User: The target is an Acinetobacter protein containing a lysozyme inhibitor LprI-like N-terminal domain.

Target sequence: MVIKIMKKSLFLSALFCSGTAFAVCNPNINQTDLNICTMNEYKKADQELNKVYAAYTVKLDHTRKSQVKAVQLNWIKYKDSDCKYEASAYEGGSIQSLILNSCLTKKTKLRTQELKAYLAEENL

Starting nanobody, numbered sequentially along the chain: EVQLVESGGGLVQPGRSLTLSCAASGFTVSNYVMGWYRQAPGKQRELVAAIYGRSTQYADSVKGRFTISRDNAKNSIYLQMNSLRPEDTALYYCAAFSLAEFKIYWGQGTQVTVSS

Advisor: All structures and binding effects here are computed, so they are presumably sensible estimates, but none is a measurement.

User: What happens with binder Tyr52 to Val and Gly53 to Ile?

Advisor: In CDR2, Tyr52 rests against target Pro27, Leu34 and Leu98, while Gly53 grazes Pro27. The modelled interaction gets much weaker, and no reliable pose emerges. Losing the ring or crowding the loop could be responsible.

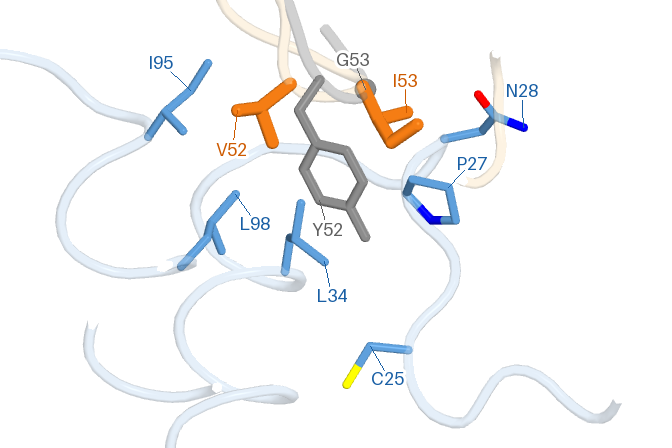
Tyr52 to Val and Gly53 to Ile near target Pro27, Leu34 and Leu98, with old side chains gray, new ones orange and target residues blue. Throughout, dashed lines are the polar contacts of just the one model drawn; the text goes by what most predictions agree on, which may be fewer bonds.

User: What about Arg54 to Asp with Gln57 to His?

Advisor: Both CDR2 residues hydrogen-bond to the target backbone, Arg54 at Asn28 and Gln57 at Tyr90 and Ile95. The pair is predicted to diminish binding. The binder's placement becomes uncertain, perhaps because those bonds are disrupted.

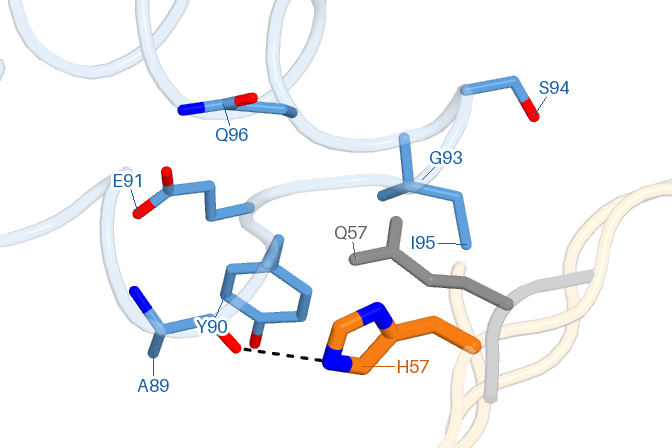
Gln57 to His beside target Tyr90, Gly93 and Ile95.

User: And Arg54 to Ser with Gln57 to Asp?

Advisor: The same backbone bonds are involved, and the result is computed to be unfavorable, with no dependable pose. Aspartate lacks glutamine's reach and hydrogen-bond donor, though either substitution could be at fault.

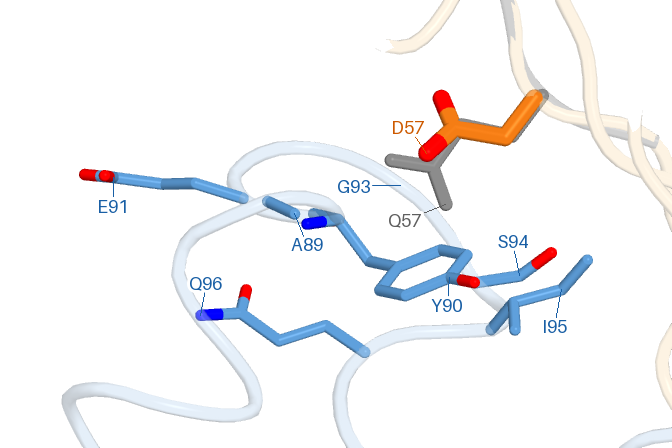
Gln57 to Asp beside target Tyr90, Gly93 and Ile95.

User: How do Ser55 to Leu and Phe102 to Ile fare?

Advisor: Ser55 in CDR2 hydrogen-bonds to target Gln31, and Phe102 in CDR3 lies against target Glu86, Ile99 and Cys103. This variant is predicted to stabilize the complex and becomes the template for further substitutions. Leu55 meets target Gln31, Leu34 and Ile95, while Ile102 meets Glu86, Cys103 and Lys106. Added hydrophobic packing may outweigh the lost hydrogen bond.

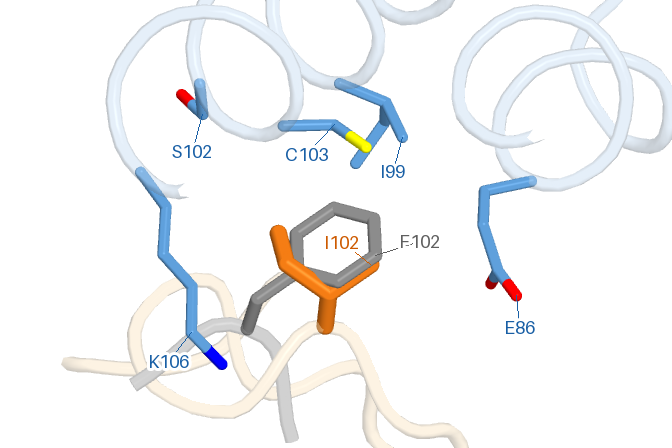
Phe102 to Ile among target Glu86, Ile99, Cys103 and Lys106.

User: On that template, what does Gln57 to Trp do?

Advisor: Gln57 here bonds to the backbone of target Tyr90, Ser94 and Ile95. Tryptophan is predicted to diminish binding sharply. No convincing pose remains, probably because a bulky indole cannot reproduce the slender amide's bonds.

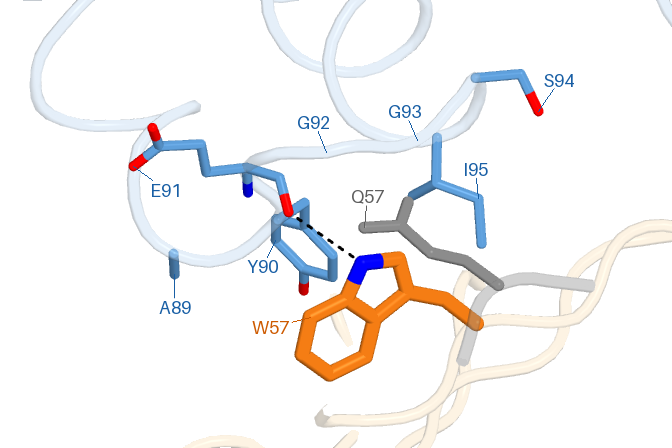
Gln57 to Trp along the target stretch from Ala89 to Ile95.

User: What about Ala100 to Met with Ile102 to Val?

Advisor: In CDR3, the Ala100 backbone bonds to target Lys106, and Ile102 touches Glu86, Cys103 and Lys106. The modelled interaction gets weaker. Met100 reaches target Val24 but lacks the backbone bond, while Val102 keeps the same partners. The missing bond or valine's smaller surface may account for it.

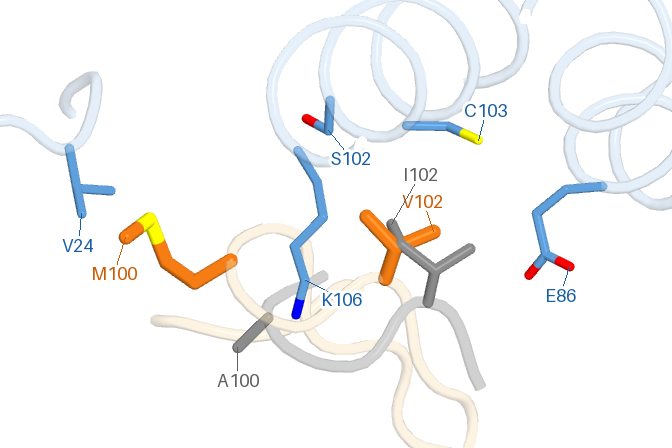
Ala100 to Met and Ile102 to Val near target Val24, Glu86 and Lys106.

User: And Ala50 to Lys with Gln57 to Thr?

Advisor: Ala50 in CDR2 sits against target Tyr90, whose backbone Gln57 holds. This pair is computed to be highly unfavorable and yields no trustworthy pose. Lysine may crowd the tyrosine, and threonine may be too short to reach the backbone.

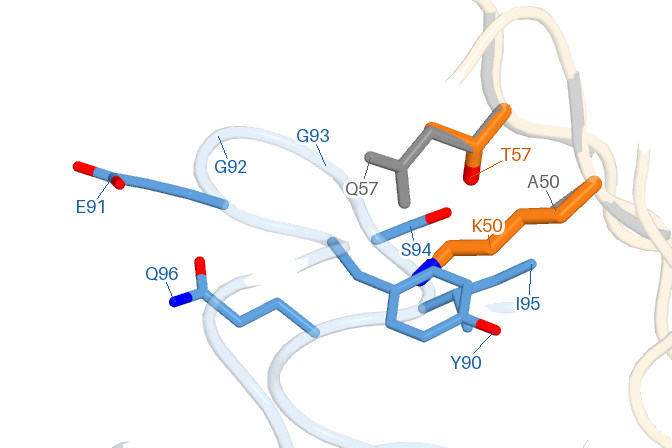
Ala50 to Lys and Gln57 to Thr near target Tyr90, Ser94 and Ile95.

User: What does Ala50 to Phe do alone?

Advisor: It replaces the methyl group touching target Tyr90 with a ring, which is predicted to destabilize the complex greatly. The binder has no clear placement, suggesting that there is room here only for a small side chain.

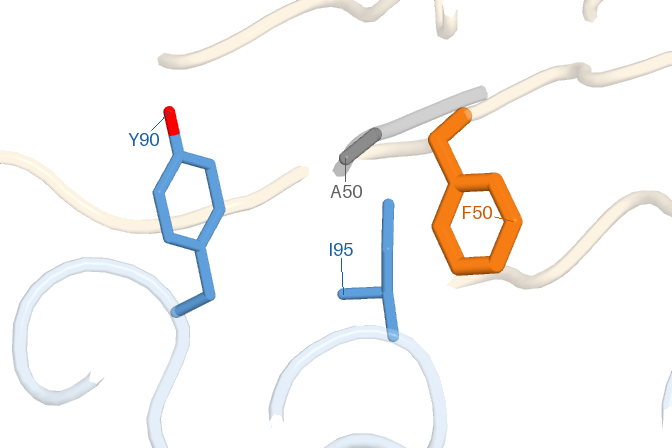
Ala50 to Phe beside target Tyr90 and Ile95.

User: How about Leu55 to Phe with Ile104 to Leu?

Advisor: Leu55 contacts target Gln31, Leu34 and Ile95, while Ile104 in CDR3 has no steady partner. Predicted binding diminishes. Phe55 trades target Ile95 for Asn30, Leu104 just brushes Tyr90, and binder Arg54 loses contacts with Pro27 and Asn28. The larger ring may shift CDR2, but its effect is not isolated.

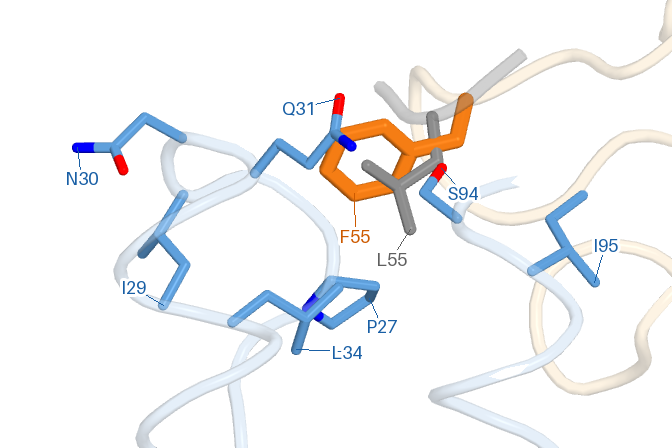
Leu55 to Phe among target Asn30, Gln31, Leu34 and Ile95.

User: What about Tyr52 to Val by itself?

Advisor: In this template, Tyr52 leans on target Pro27 and Leu98. Valine is computed to be unfavorable. It touches both of those plus Leu34 and Ile95, yet binder Arg54 loses its hydrogen bonds to target Pro27 and Asn28. The tyrosine may therefore help position the neighboring loop.

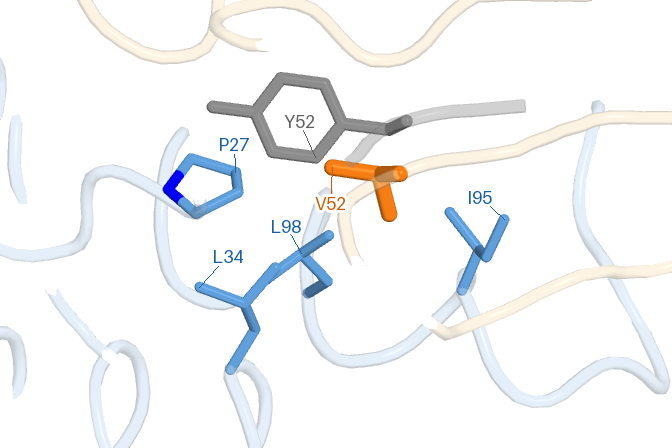
Tyr52 to Val among target Pro27, Leu34, Ile95 and Leu98.

User: And Ile51 to Leu with Ile102 to Phe?

Advisor: Ile51 in CDR2 grazes target Ile95, and Ile102 contacts Glu86, Cys103 and Lys106. The modelled interaction is essentially unchanged, so the template stays. Leu51 remains peripheral and Phe102 adds target Ile99 and Ser102, but binder Val33 and Ala50 lose touch with Tyr90. Gains and losses may cancel.

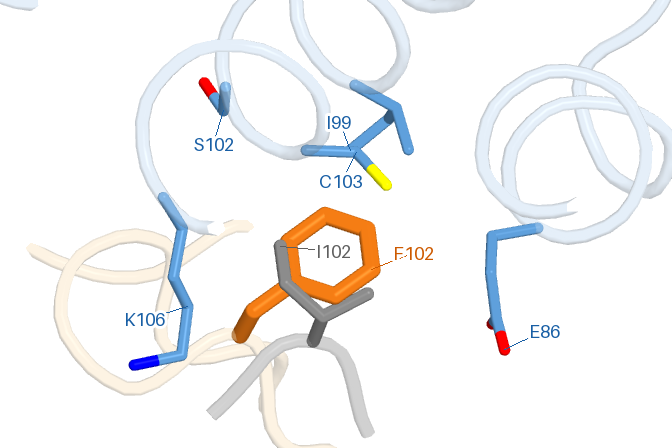
Ile102 to Phe against target Glu86, Ile99, Ser102, Cys103 and Lys106.

User: What follows from Tyr52 to Phe with Gln57 to Ile?

Advisor: Tyr52 touches target Pro27 and Leu98, and Gln57 bonds to the backbone at Tyr90, Ser94 and Ile95. A large destabilization is predicted, without a credible pose. Isoleucine's side chain cannot form hydrogen bonds, a plausible cause, although the lost tyrosine hydroxyl may also matter.

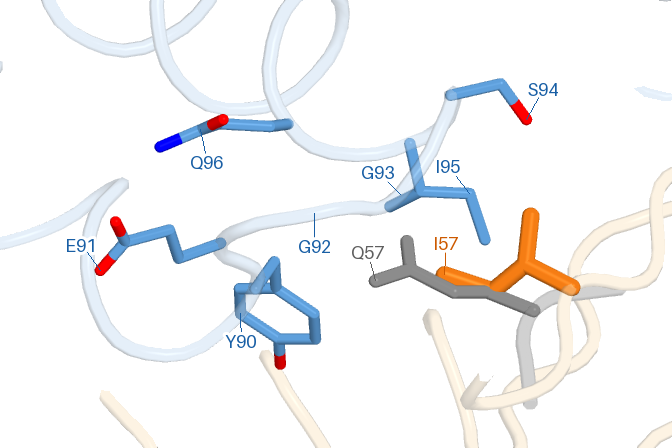
Gln57 to Ile beside target Tyr90, Ser94 and Ile95.

User: What does Leu99 to Gln do?

Advisor: Leu99 in CDR3 only skims target Ile99 and Ser102. With glutamine, the modelled interaction gets far weaker and the pose becomes uncertain. Such light contacts do not explain so large an effect.

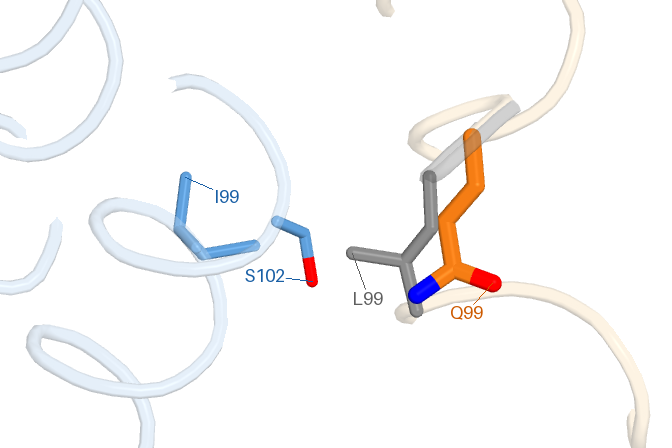
Leu99 to Gln near target Ile99 and Ser102.

User: How about Gly53 to Ser with Ile102 to Leu?

Advisor: Gly53 lightly touches target Pro27 and Asn28, while Ile102 meets Glu86, Cys103 and Lys106. The pair is predicted to diminish binding greatly, leaving no reliable pose. CDR2 may need glycine's flexibility, but position 53 is never changed alone.

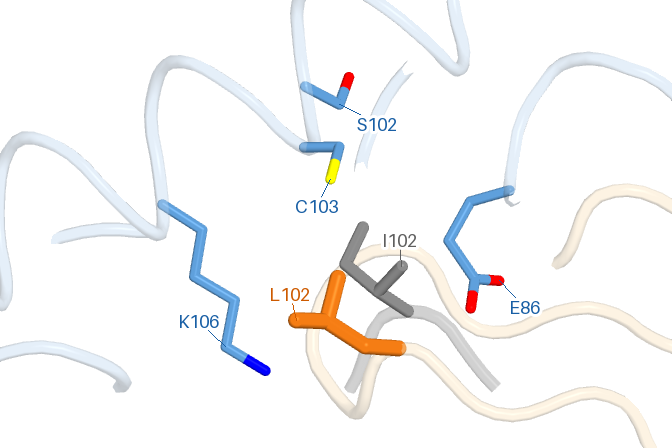
Ile102 to Leu near target Glu86, Cys103 and Lys106.

User: And Phe97 to Leu with Ile102 to Phe?

Advisor: Phe97 in CDR3 rests on target Ile99, and Ile102 on Glu86, Cys103 and Lys106. Together the substitutions are predicted to boost binding, and both enter the template. Leu97 brushes target Tyr90 and Ile99, while Phe102 adds Ile99 and Ser102. Since Phe102 makes no net difference alongside Leu51, the smaller residue at 97, or the pairing, probably matters.

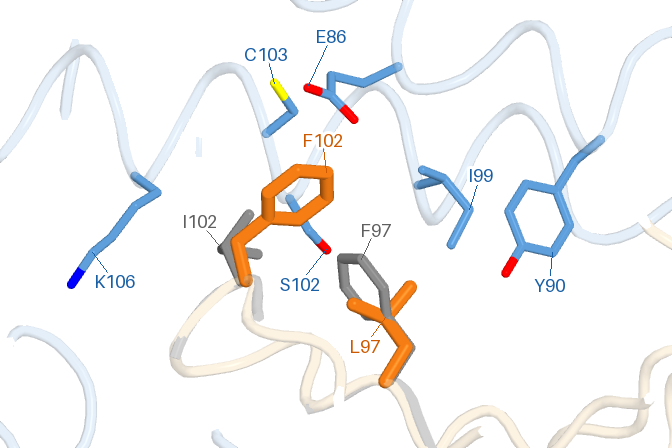
Phe97 to Leu and Ile102 to Phe near target Glu86, Tyr90 and Ile99.

User: What about Arg54 to Ser with Phe102 to Tyr?

Advisor: Arg54 bonds to the target's Asn28 backbone, and Phe102 covers Glu86 and the helix face from Ile99 to Lys106. The result is computed to be very unfavorable. Tyr102 keeps that packing and adds a hydrogen bond to Glu86, but Ser54 merely grazes target Pro27. Losing the Asn28 bond or burying a hydroxyl may cost more than the new bond returns.

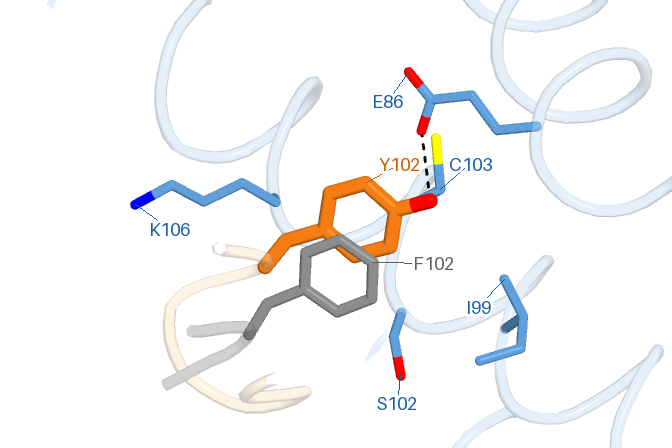
Phe102 to Tyr against target Glu86, Ile99 and Lys106.

User: How do Val33 to Gln and Lys103 to Tyr fare?

Advisor: Val33 in CDR1 contacts target Ile95, while Lys103 in CDR3 has no consistent partner. The modelled interaction gets much weaker, with no settled pose. A polar amide may suit this hydrophobic spot poorly, though the tyrosine could also disturb CDR3.

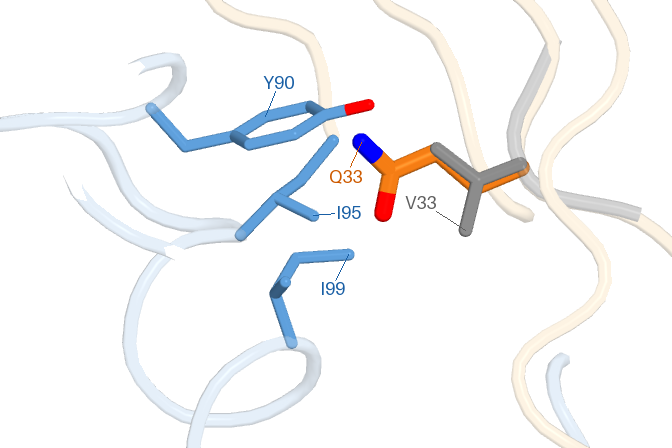
Val33 to Gln near target Tyr90, Ile95 and Ile99.

User: What does Ile104 to Arg do?

Advisor: Ile104 makes no lasting contact with the target. Arginine is predicted to stabilize the complex and joins the template. It forms a salt bridge with target Glu86, which its length and positive charge suit. That apparently outweighs losing binder Val33's contact with Ile95 and Gln57's bond to Tyr90.

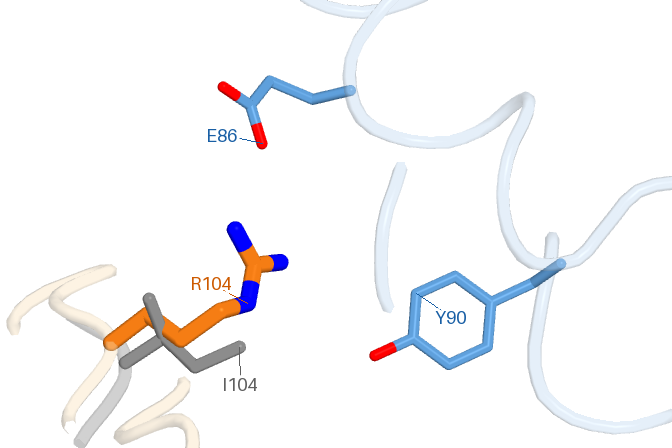
Ile104 to Arg near target Glu86 and Tyr90.

User: And Gln57 to Asn with Leu97 to Arg?

Advisor: Gln57 bonds to the backbone of target Ser94 and Ile95, and Leu97 skims Tyr90 and Ile99. Predicted binding diminishes steeply. Asn57 keeps those bonds and adds one to Tyr90, and Arg97 forms a salt bridge with target Glu86. However, binder Phe102 loses its packing against Glu86, Ile99 and Ser102, so the new arginine may displace that ring.

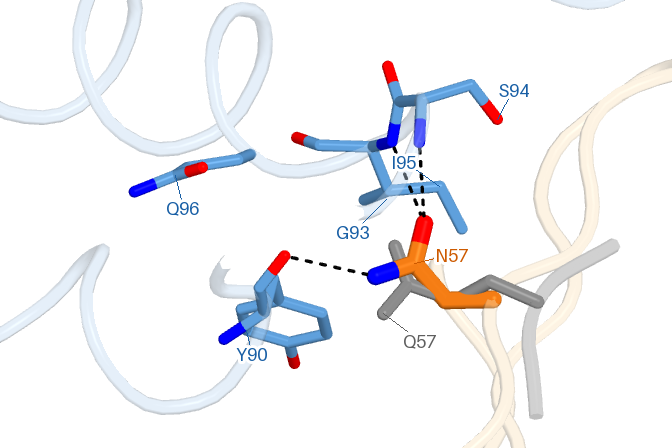
Gln57 to Asn beside target Tyr90, Ser94 and Ile95.

User: Which design ranks highest, and what does this target want?

Advisor: The best design carries Ser55 to Leu, Phe97 to Leu and Ile104 to Arg, with Phe102 as in the start. Its modelled interaction is far stronger than the starting nanobody's, and its interface is predicted with confidence.

Final sequence: EVQLVESGGGLVQPGRSLTLSCAASGFTVSNYVMGWYRQAPGKQRELVAAIYGRLTQYADSVKGRFTISRDNAKNSIYLQMNSLRPEDTALYYCAALSLAEFKRYWGQGTQVTVSS

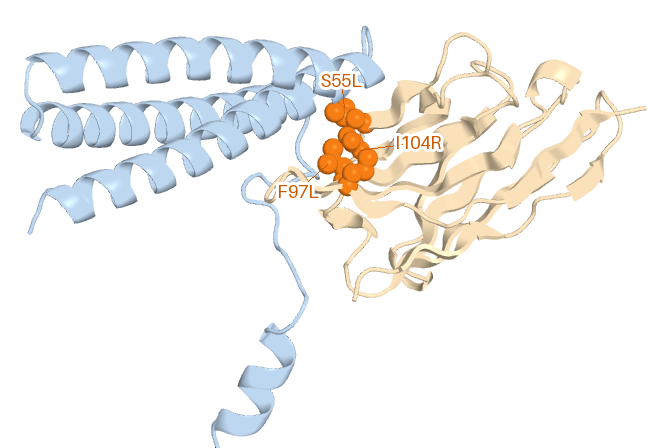
The whole final complex, with the target pale blue, the binder pale orange and side chains that differ from the start as orange spheres.

The predictions favor closely fitted hydrophobic side chains bordered by polar anchors. In CDR2, Tyr52 and Leu55 together cover target Pro27, Leu34, Ile95 and Leu98, while Arg54 and Gln57 hydrogen-bond to the target backbone. Framework Tyr37 bonds to target Tyr90, and Leu47 rests against it. In CDR3, the preferred combination is leucine at 97 and 99, phenylalanine at 102 against the target helices, and arginine at 104 to pair with target Glu86.

They argue against bulk at binder position 50, a small residue like valine at 52 and a polar one like glutamine at 99. Every variant replacing Gly53, Arg54 or Gln57 also ranks lower, although nearly all carry a second substitution. An extra hydrogen bond or salt bridge is no guarantee of better predicted binding, especially when the Arg54 anchor or the Phe102 packing is lost along the way.